# Side-chain replacements in a minibinder against a putative glycosyl transferase

The target is a putative glycosyl transferase from Enterobacteriaceae, possibly a single domain of it.

Target sequence: MKILVYGINYSPELTGIGKYTGEMVEWMARQGHEVRVITAPPYYPEWQVGVNYSSWRYRREEGDATVWRCPLYVPKQPSTLKRLMHLGSFALSSFFPLMAQRRWKPDRIIGVVPTLFCTPGCAC

Starting minibinder: ESKYEKLMRLAYEATEKAKKNGSKEAFLEFIREFLKIDEEYADEPDDEGKPYFFPSPEGSVFIYKPP

In silico complex, binder last:
């Protein structure tokens, strides 16, 4: 089965939804599914892009799945406004790789969205 | 019961059991069970075009079957 995974957080993030999404993709690949991922460079929970990654370039990676990493705004000290700009920047940058997958014709699309408004941790 | 209702019911039941056992992987368990049941019942007619949705404290998951 052809599966497209779309989510801003992914492996190699070691905690949170990015870790779990990474484990999900690995499991799906082991089941024999053909998996593509549209995501961002790792930045969570430090809010700092990983050493070998860039926040301003598109990057394609091969492994258990084919992964597209999209450029985005990564604030060092996120606020409500900065988080909206962060999410919006990813939504805009991911548009082209996401639309390109229409020609691949995935059988399933799995969208993974982080919690936007968490009451205790976000001052929302 | 339709295939959609069966998938949602069984996947939610497995997810709720995992939550009660303290699992932080509830949305991952939902995805795993969803795909297993989807393959098991591949011969049954599917509901057209409906996204499957699972909210959790860690984040939300949508599963969509394109036409």
């Amino acid at each position: 089965m052809k599966i497209l995974v779309y989510g801003i957080n992914y492996s190699p993030e070691l905690t949170g939804i990015g870790k779990y999404t990474g484990e999900m993709v690995e499991w799906m690949a082991r089941q024999g599914h053909e998996v593509r991922v549209i995501t961002a460079p790792p930045y969570y929970p430090e809010w700092q892009v990983g050493v070998n990654y860039s926040s301003w370039r598109y990057r394609r990676e091969e492994g258990d799945a084919t992964v597209w990493r999209c450029p985005l705004y990564v604030p060092k000290q996120p606020s409500t406004l900065k988080r909206l700009m962060h999410l919006g920047s990813f939504a805009l940058s991911s548009f082209f790789p996401l639309m390109a997958q229409r020609r691949w014709k995935p059988d399933r699309i799995i969208g993974v969205v982080p919690t936007l408004f968490c009451t205790p941790g976000c001052a929302c | 019961e339709s295939k959609y209702e069966k998938l949602m019911r069984l996947a939610y039941e497995a997810t709720e059991k995992a939550k009660k056992n303290g699992s932080k992987e509830a949305f991952l368990e939902f995805i795993r069970e969803f795909l297993k049941i989807d393959e098991e019942y591949a011969d049954e007619p599917d509901d057209e075009g409906k996204p499957y949705f699972f909210p959790s404290p860690e984040g939300s998951v949508f599963i969509y079957k394109p036409p």

None of these binders has been made or tested, and every structure and effect on binding is a prediction.

## 1. E58Y

The starting design is the first template, the best design so far against which a variant is compared. Its loop residue E58 only grazes target I17, Y20, P114 and T115. With tyrosine here, the variant comes out behind in the prediction and is dropped.

Y58 merely brushes target I17. Binder P57 loses its backbone hydrogen bond to target T115, and binder F62 its packing on target V113, suggesting that the ring disturbs its surroundings for little gain.

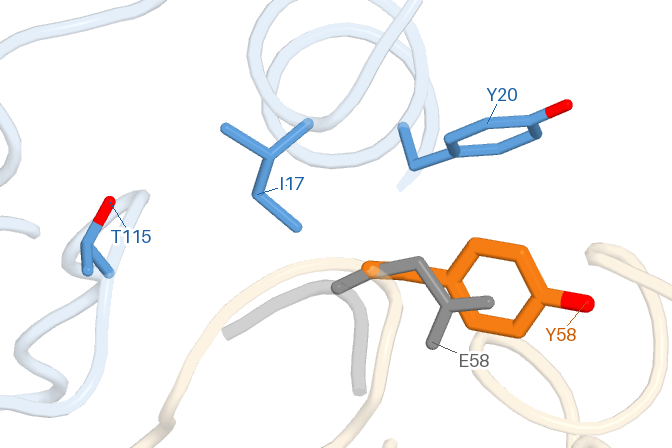
E58Y beside target I17, Y20 and T115, with the old side chain gray, the new one orange and target residues blue. The close-ups each come from a single predicted structure, whose polar contacts are dashed; the description keeps to bonds found in a majority of the models.

## 2. I31V

In the binder's second helix, I31 packs against target M24 and I110. Shortening it to valine puts the variant ahead in the prediction, and it becomes the template.

V31 retains the contact with target M24. A smaller hydrophobic group may let the helix settle more comfortably, though the contacts alone do not explain the gain.

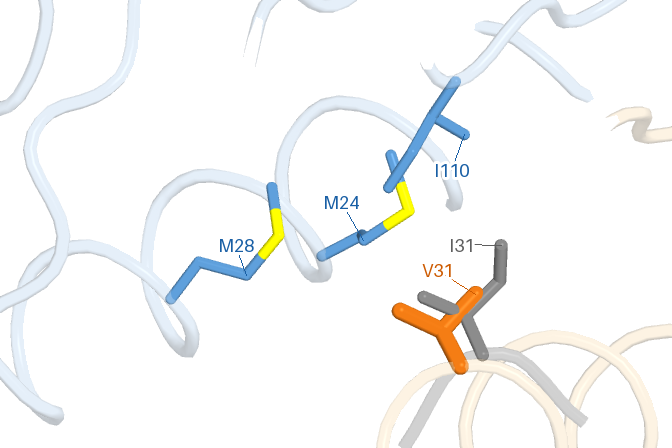
I31V with target M24, M28 and I110.

## 3. F27M

On the same helix, the template's F27 lies against target I17, Y20, T21, M24 and V112. The methionine variant comes out ahead in the prediction, so this replacement is carried forward too.

M27 packs only on target I17, so added contact is not the reason. Perhaps a flexible chain is easier to accommodate than a rigid ring.

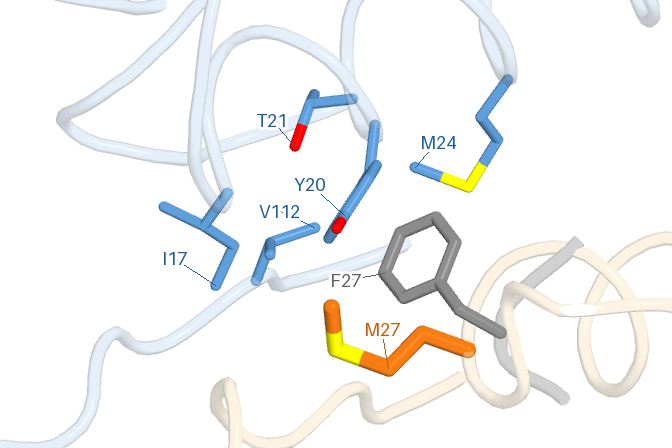
F27M among target I17, Y20, T21, M24 and V112.

## 4. K65R

Binder K65, in the loop after the second strand, packs on target R108 despite their shared positive charge. Arginine leaves the design far behind in the prediction, and lysine stays.

R65 adds a hydrogen bond to the backbone of target D107 but remains against R108, which binder K3 now also approaches. Crowded positive charge plausibly outweighs the new bond.

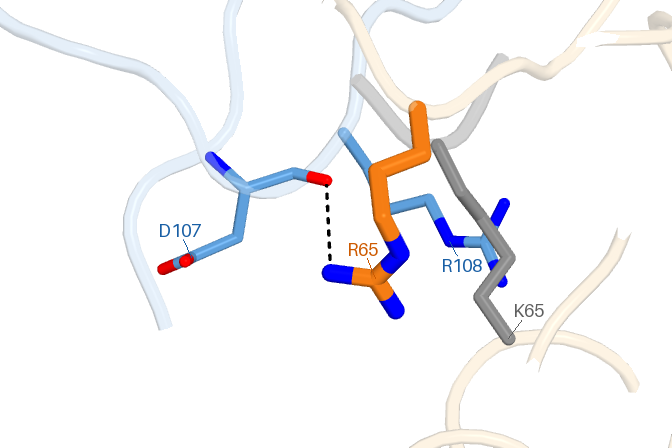
K65R near target D107 and R108.

## 5. Y64S

Y64, in the binder's second strand, both packs on target I109 and forms a backbone hydrogen bond with it. The serine variant falls behind in the prediction and is set aside.

The backbone bond survives, but the packing disappears. Serine is probably too small and polar to cover the hydrophobic isoleucine.

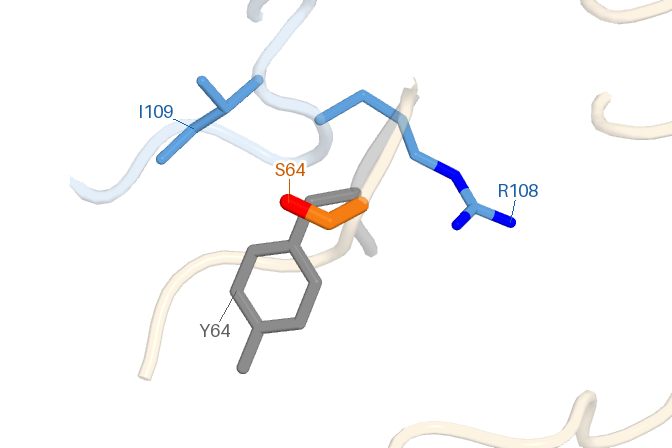
Y64S with target R108 and I109.

## 6. S60T

Earlier in that strand, S60 pairs backbone to backbone with target V113. With threonine, the prediction places the variant far behind, leaving the template unchanged.

T60 keeps the bond and adds no packing, while binder E25 loses contact with target Y20. Threonine usually suits strands, but branching next to the backbone may fit poorly here.

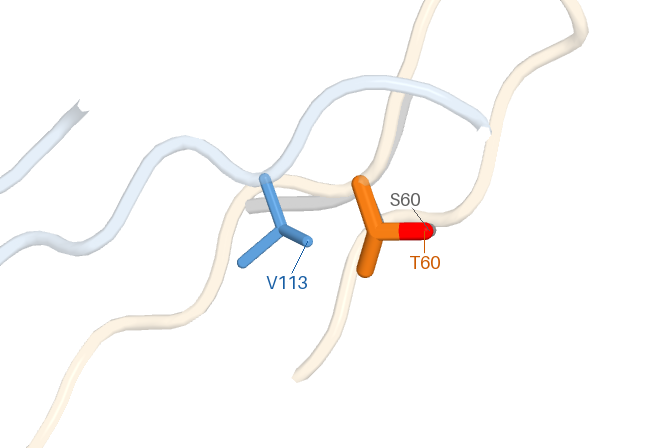
S60T beside target V113.

## 7. L28M

Binder L28, on the second helix, rests against target E23 and M24. Its replacement by methionine comes out ahead in the prediction and joins I31V and F27M in the template.

Binder M28 packs on target Y20, T21 and M24. Binder K24 gains target G16, I17 and Y20, although binder M27 leaves I17. The longer, unbranched side chain seems to seat the two helices together better.

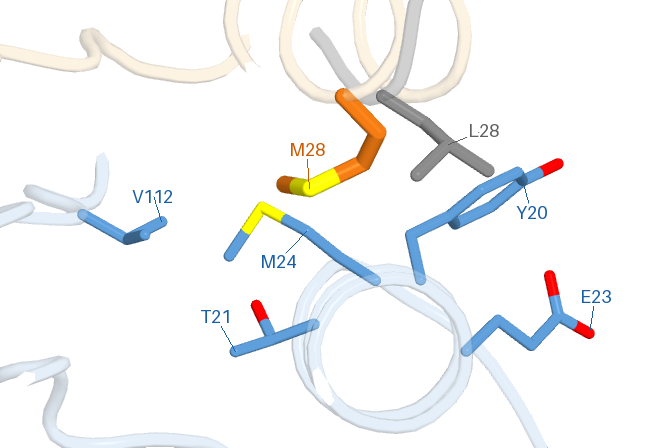
L28M with target Y20, T21, E23, M24 and V112.

## 8. K65R

In the updated template, K65 still lies against target R108. The arginine variant comes out far behind in the prediction and is not kept.

R65 remains beside that like charge, this time without a bond to target D107, and binder K3 again draws near. The bulkier charged group likely sits badly next to another arginine.

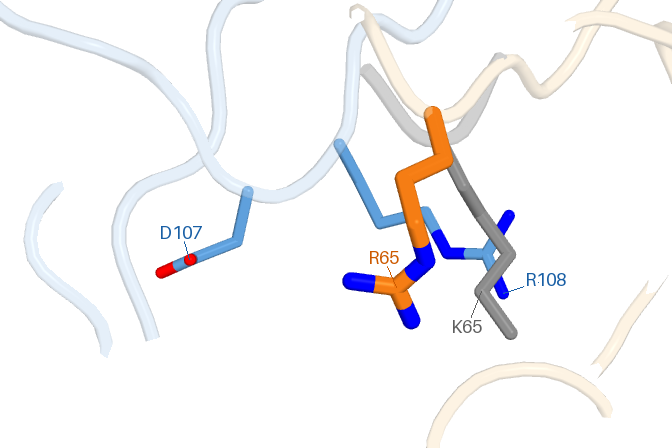
K65R in the template carrying L28M, near target D107 and R108.

## 9. S60T

Threonine now replaces S60, the backbone partner of target V113, in the template carrying L28M. This variant ends up far behind in the prediction, so serine remains.

The backbone bond holds, yet binder K24 loses target G16 and I17, and binder E25 loses target Y20. A poor local fit may shift the helix, but the contacts give no direct cause.

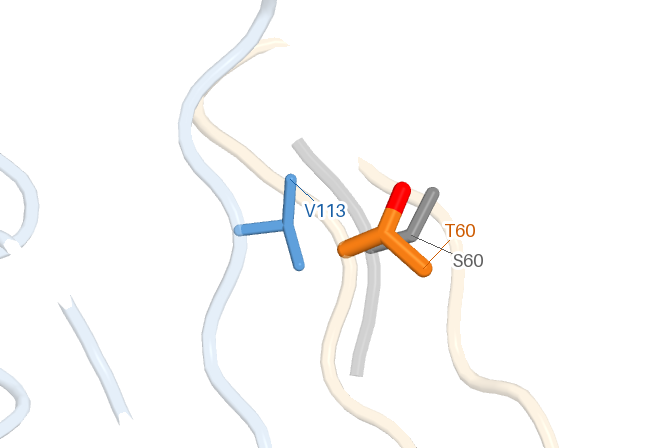
S60T in the template carrying L28M, beside target V113.

## 10. Y64S

The same template has Y64 packed on, and backbone-bonded to, target I109. Serine puts the design far behind in the prediction and is discarded.

Again S64 keeps only the bond, and binder K24 also comes away from target G16 and I17. Backbone pairing apparently cannot make up for the missing ring.

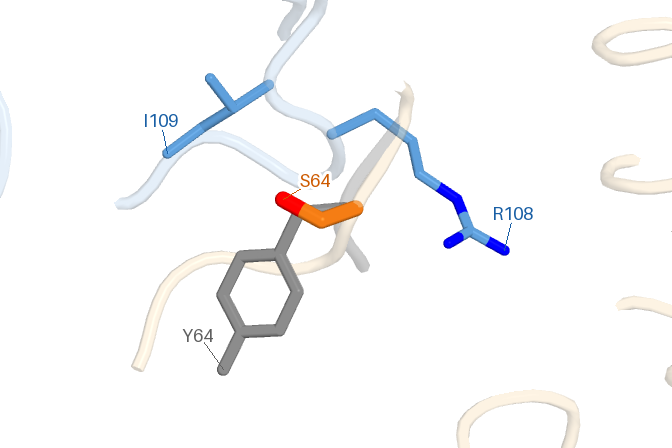
Y64S in the template carrying L28M, with target R108 and I109.

## 11. G59L

G59, at the start of the binder's second strand, makes a backbone hydrogen bond to target T115. The leucine variant finishes far behind in the prediction, and glycine is retained.

L59 preserves the bond and reaches target I17, but binder K24 loses I17, and binder E25 and M28 lose target Y20. The added bulk seems to displace the helix from its own contacts.

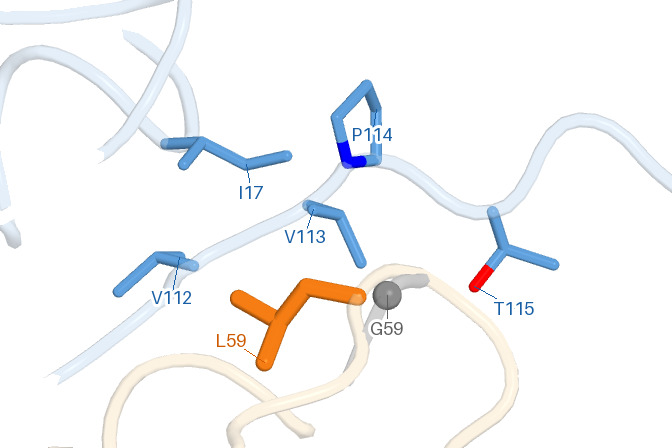
G59L with target I17, V112, V113, P114 and T115.

## 12. F62P

Midway along the strand, binder F62 forms a backbone hydrogen bond with target G111 and packs on G111 and V113. Proline sends the variant far behind in the prediction, and the template stands.

No reliable bound arrangement emerges, so new contacts cannot be assigned. Proline has no amide hydrogen and restricts the backbone, which probably disrupts strand pairing; the aromatic ring is lost as well.

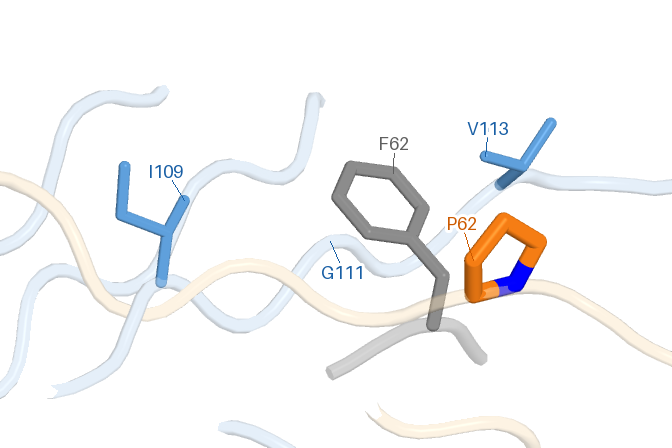
F62P laid onto the template's pose, with target I109, G111 and V113.

## 13. S60Y

Binder S60 meets target V113 through a backbone hydrogen bond alone. With tyrosine in its place, the variant comes out ahead in the prediction and becomes the template.

Y60 keeps the bond and also packs on V113. Binder E58 now pairs with the backbone of target T115, while binder P57 loses its bond there. The ring probably supplies hydrophobic cover that neither serine nor threonine provides, so size alone is unlikely to be threonine's problem.

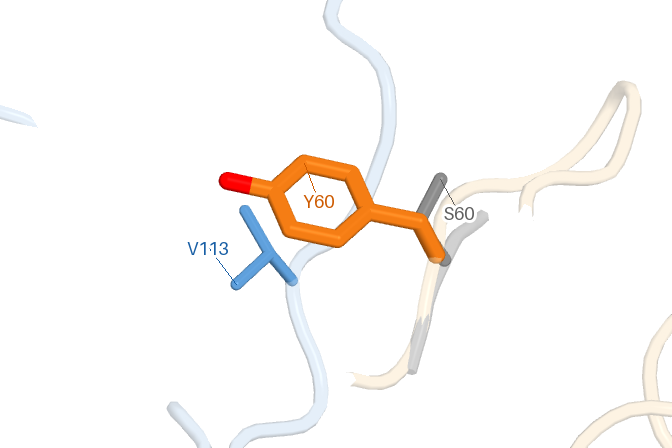
S60Y beside target V113.

## 14. Y64S

With Y60 in place, binder Y64 still packs on target I109 and bonds to its backbone. The prediction puts the serine variant far behind, and Y64 stays.

S64 holds the bond without the packing, and binder V31 loses target I110. The aromatic ring at position 60 evidently does not substitute for the one at 64.

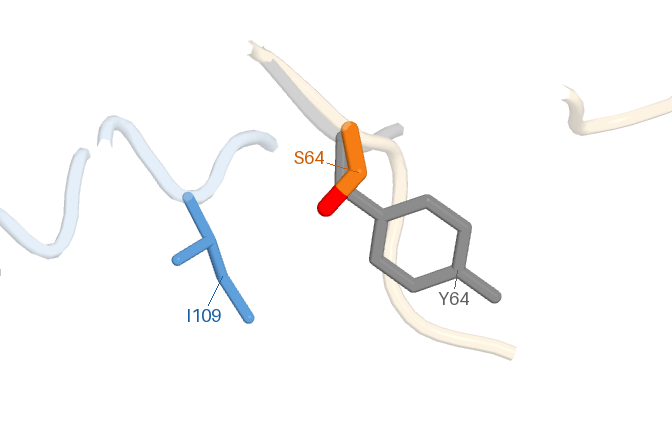
Y64S in the template carrying S60Y, with target I109.

## 15. F62N

In this template, F62 packs on target G111 and pairs with its backbone. Exchanged for asparagine, it gives a variant that comes out far behind in the prediction and is dropped.

N62 maintains the backbone bond but not the packing, and binder K24 and M28 lose some helix contacts. Glycine leaves room for a broad ring, which neither asparagine nor proline is likely to fill.

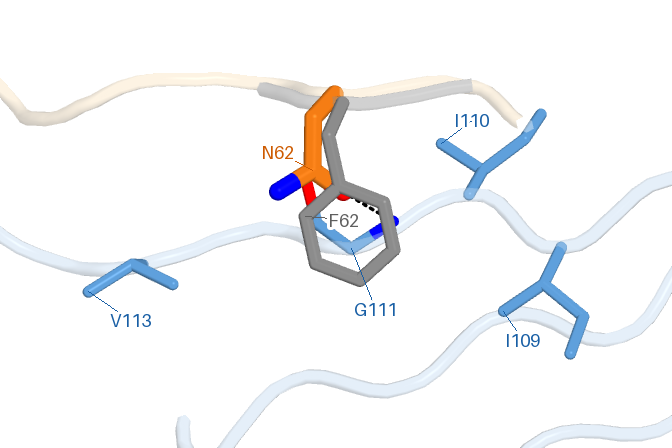
F62N with target I109, I110, G111 and V113.

## 16. M28L

Binder M28, which packs on target Y20, T21 and M24, is returned to leucine. The variant lands behind in the prediction, so methionine is kept.

L28 goes back to target E23 and M24, and binder K24 loses target G16, I17 and Y20. This mirrors the forward replacement, supporting the idea that methionine helps position the helix.

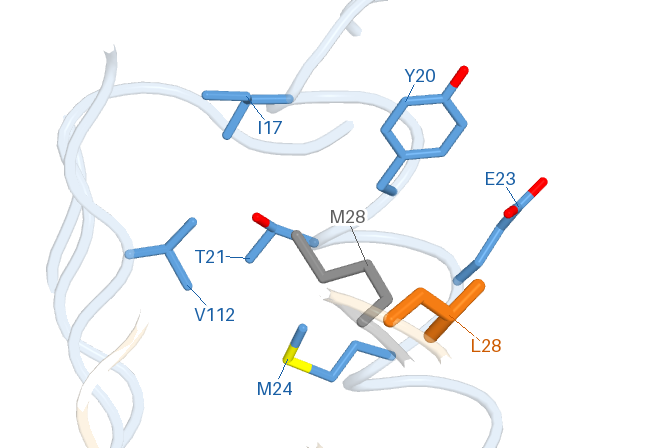
M28L with target I17, Y20, T21, E23, M24 and V112.

## What the target wants from a binder

The best design is variant 13, combining F27M, L28M, I31V and S60Y. It comes out far ahead of the start in the prediction, with a confidently modelled interface.

Final minibinder: ESKYEKLMRLAYEATEKAKKNGSKEAMMEFVREFLKIDEEYADEPDDEGKPYFFPSPEGYVFIYKPP

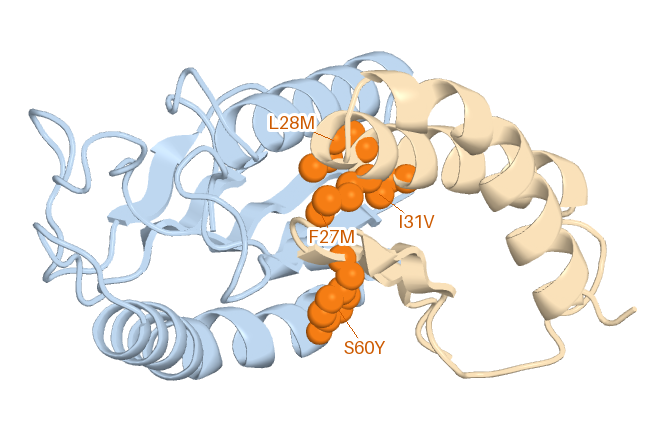
The whole final complex, with the target pale blue, the binder pale orange and side chains that differ from the start as orange spheres.

The predictions favor a binder strand paired along the target's strand, with binder Y60, F62 and Y64 bonded to target V113, G111 and I109, respectively. Aromatic side chains do best among those tried at these positions, apparently by adding packing to the backbone bonds. Between them, binder V61 and I63 contact target V112 and I110.

On the binder's helix, the predictions favor modest or flexible hydrophobic residues: methionine at 28 against target Y20, T21 and M24, valine at 31 against target M24 and I110, and methionine at 27, though it ends without a clear contact. Binder K24 covers target G16, I17 and Y20, binder R32 and K36 pack on target W27, and binder L35 on target M28. Binder D38 forms a salt bridge with target R108, though these supporting positions are never varied.

The predictions disfavor tyrosine at binder position 58, leucine in place of G59, threonine at 60, proline or asparagine at 62, serine at 64, and arginine at 65 beside target R108.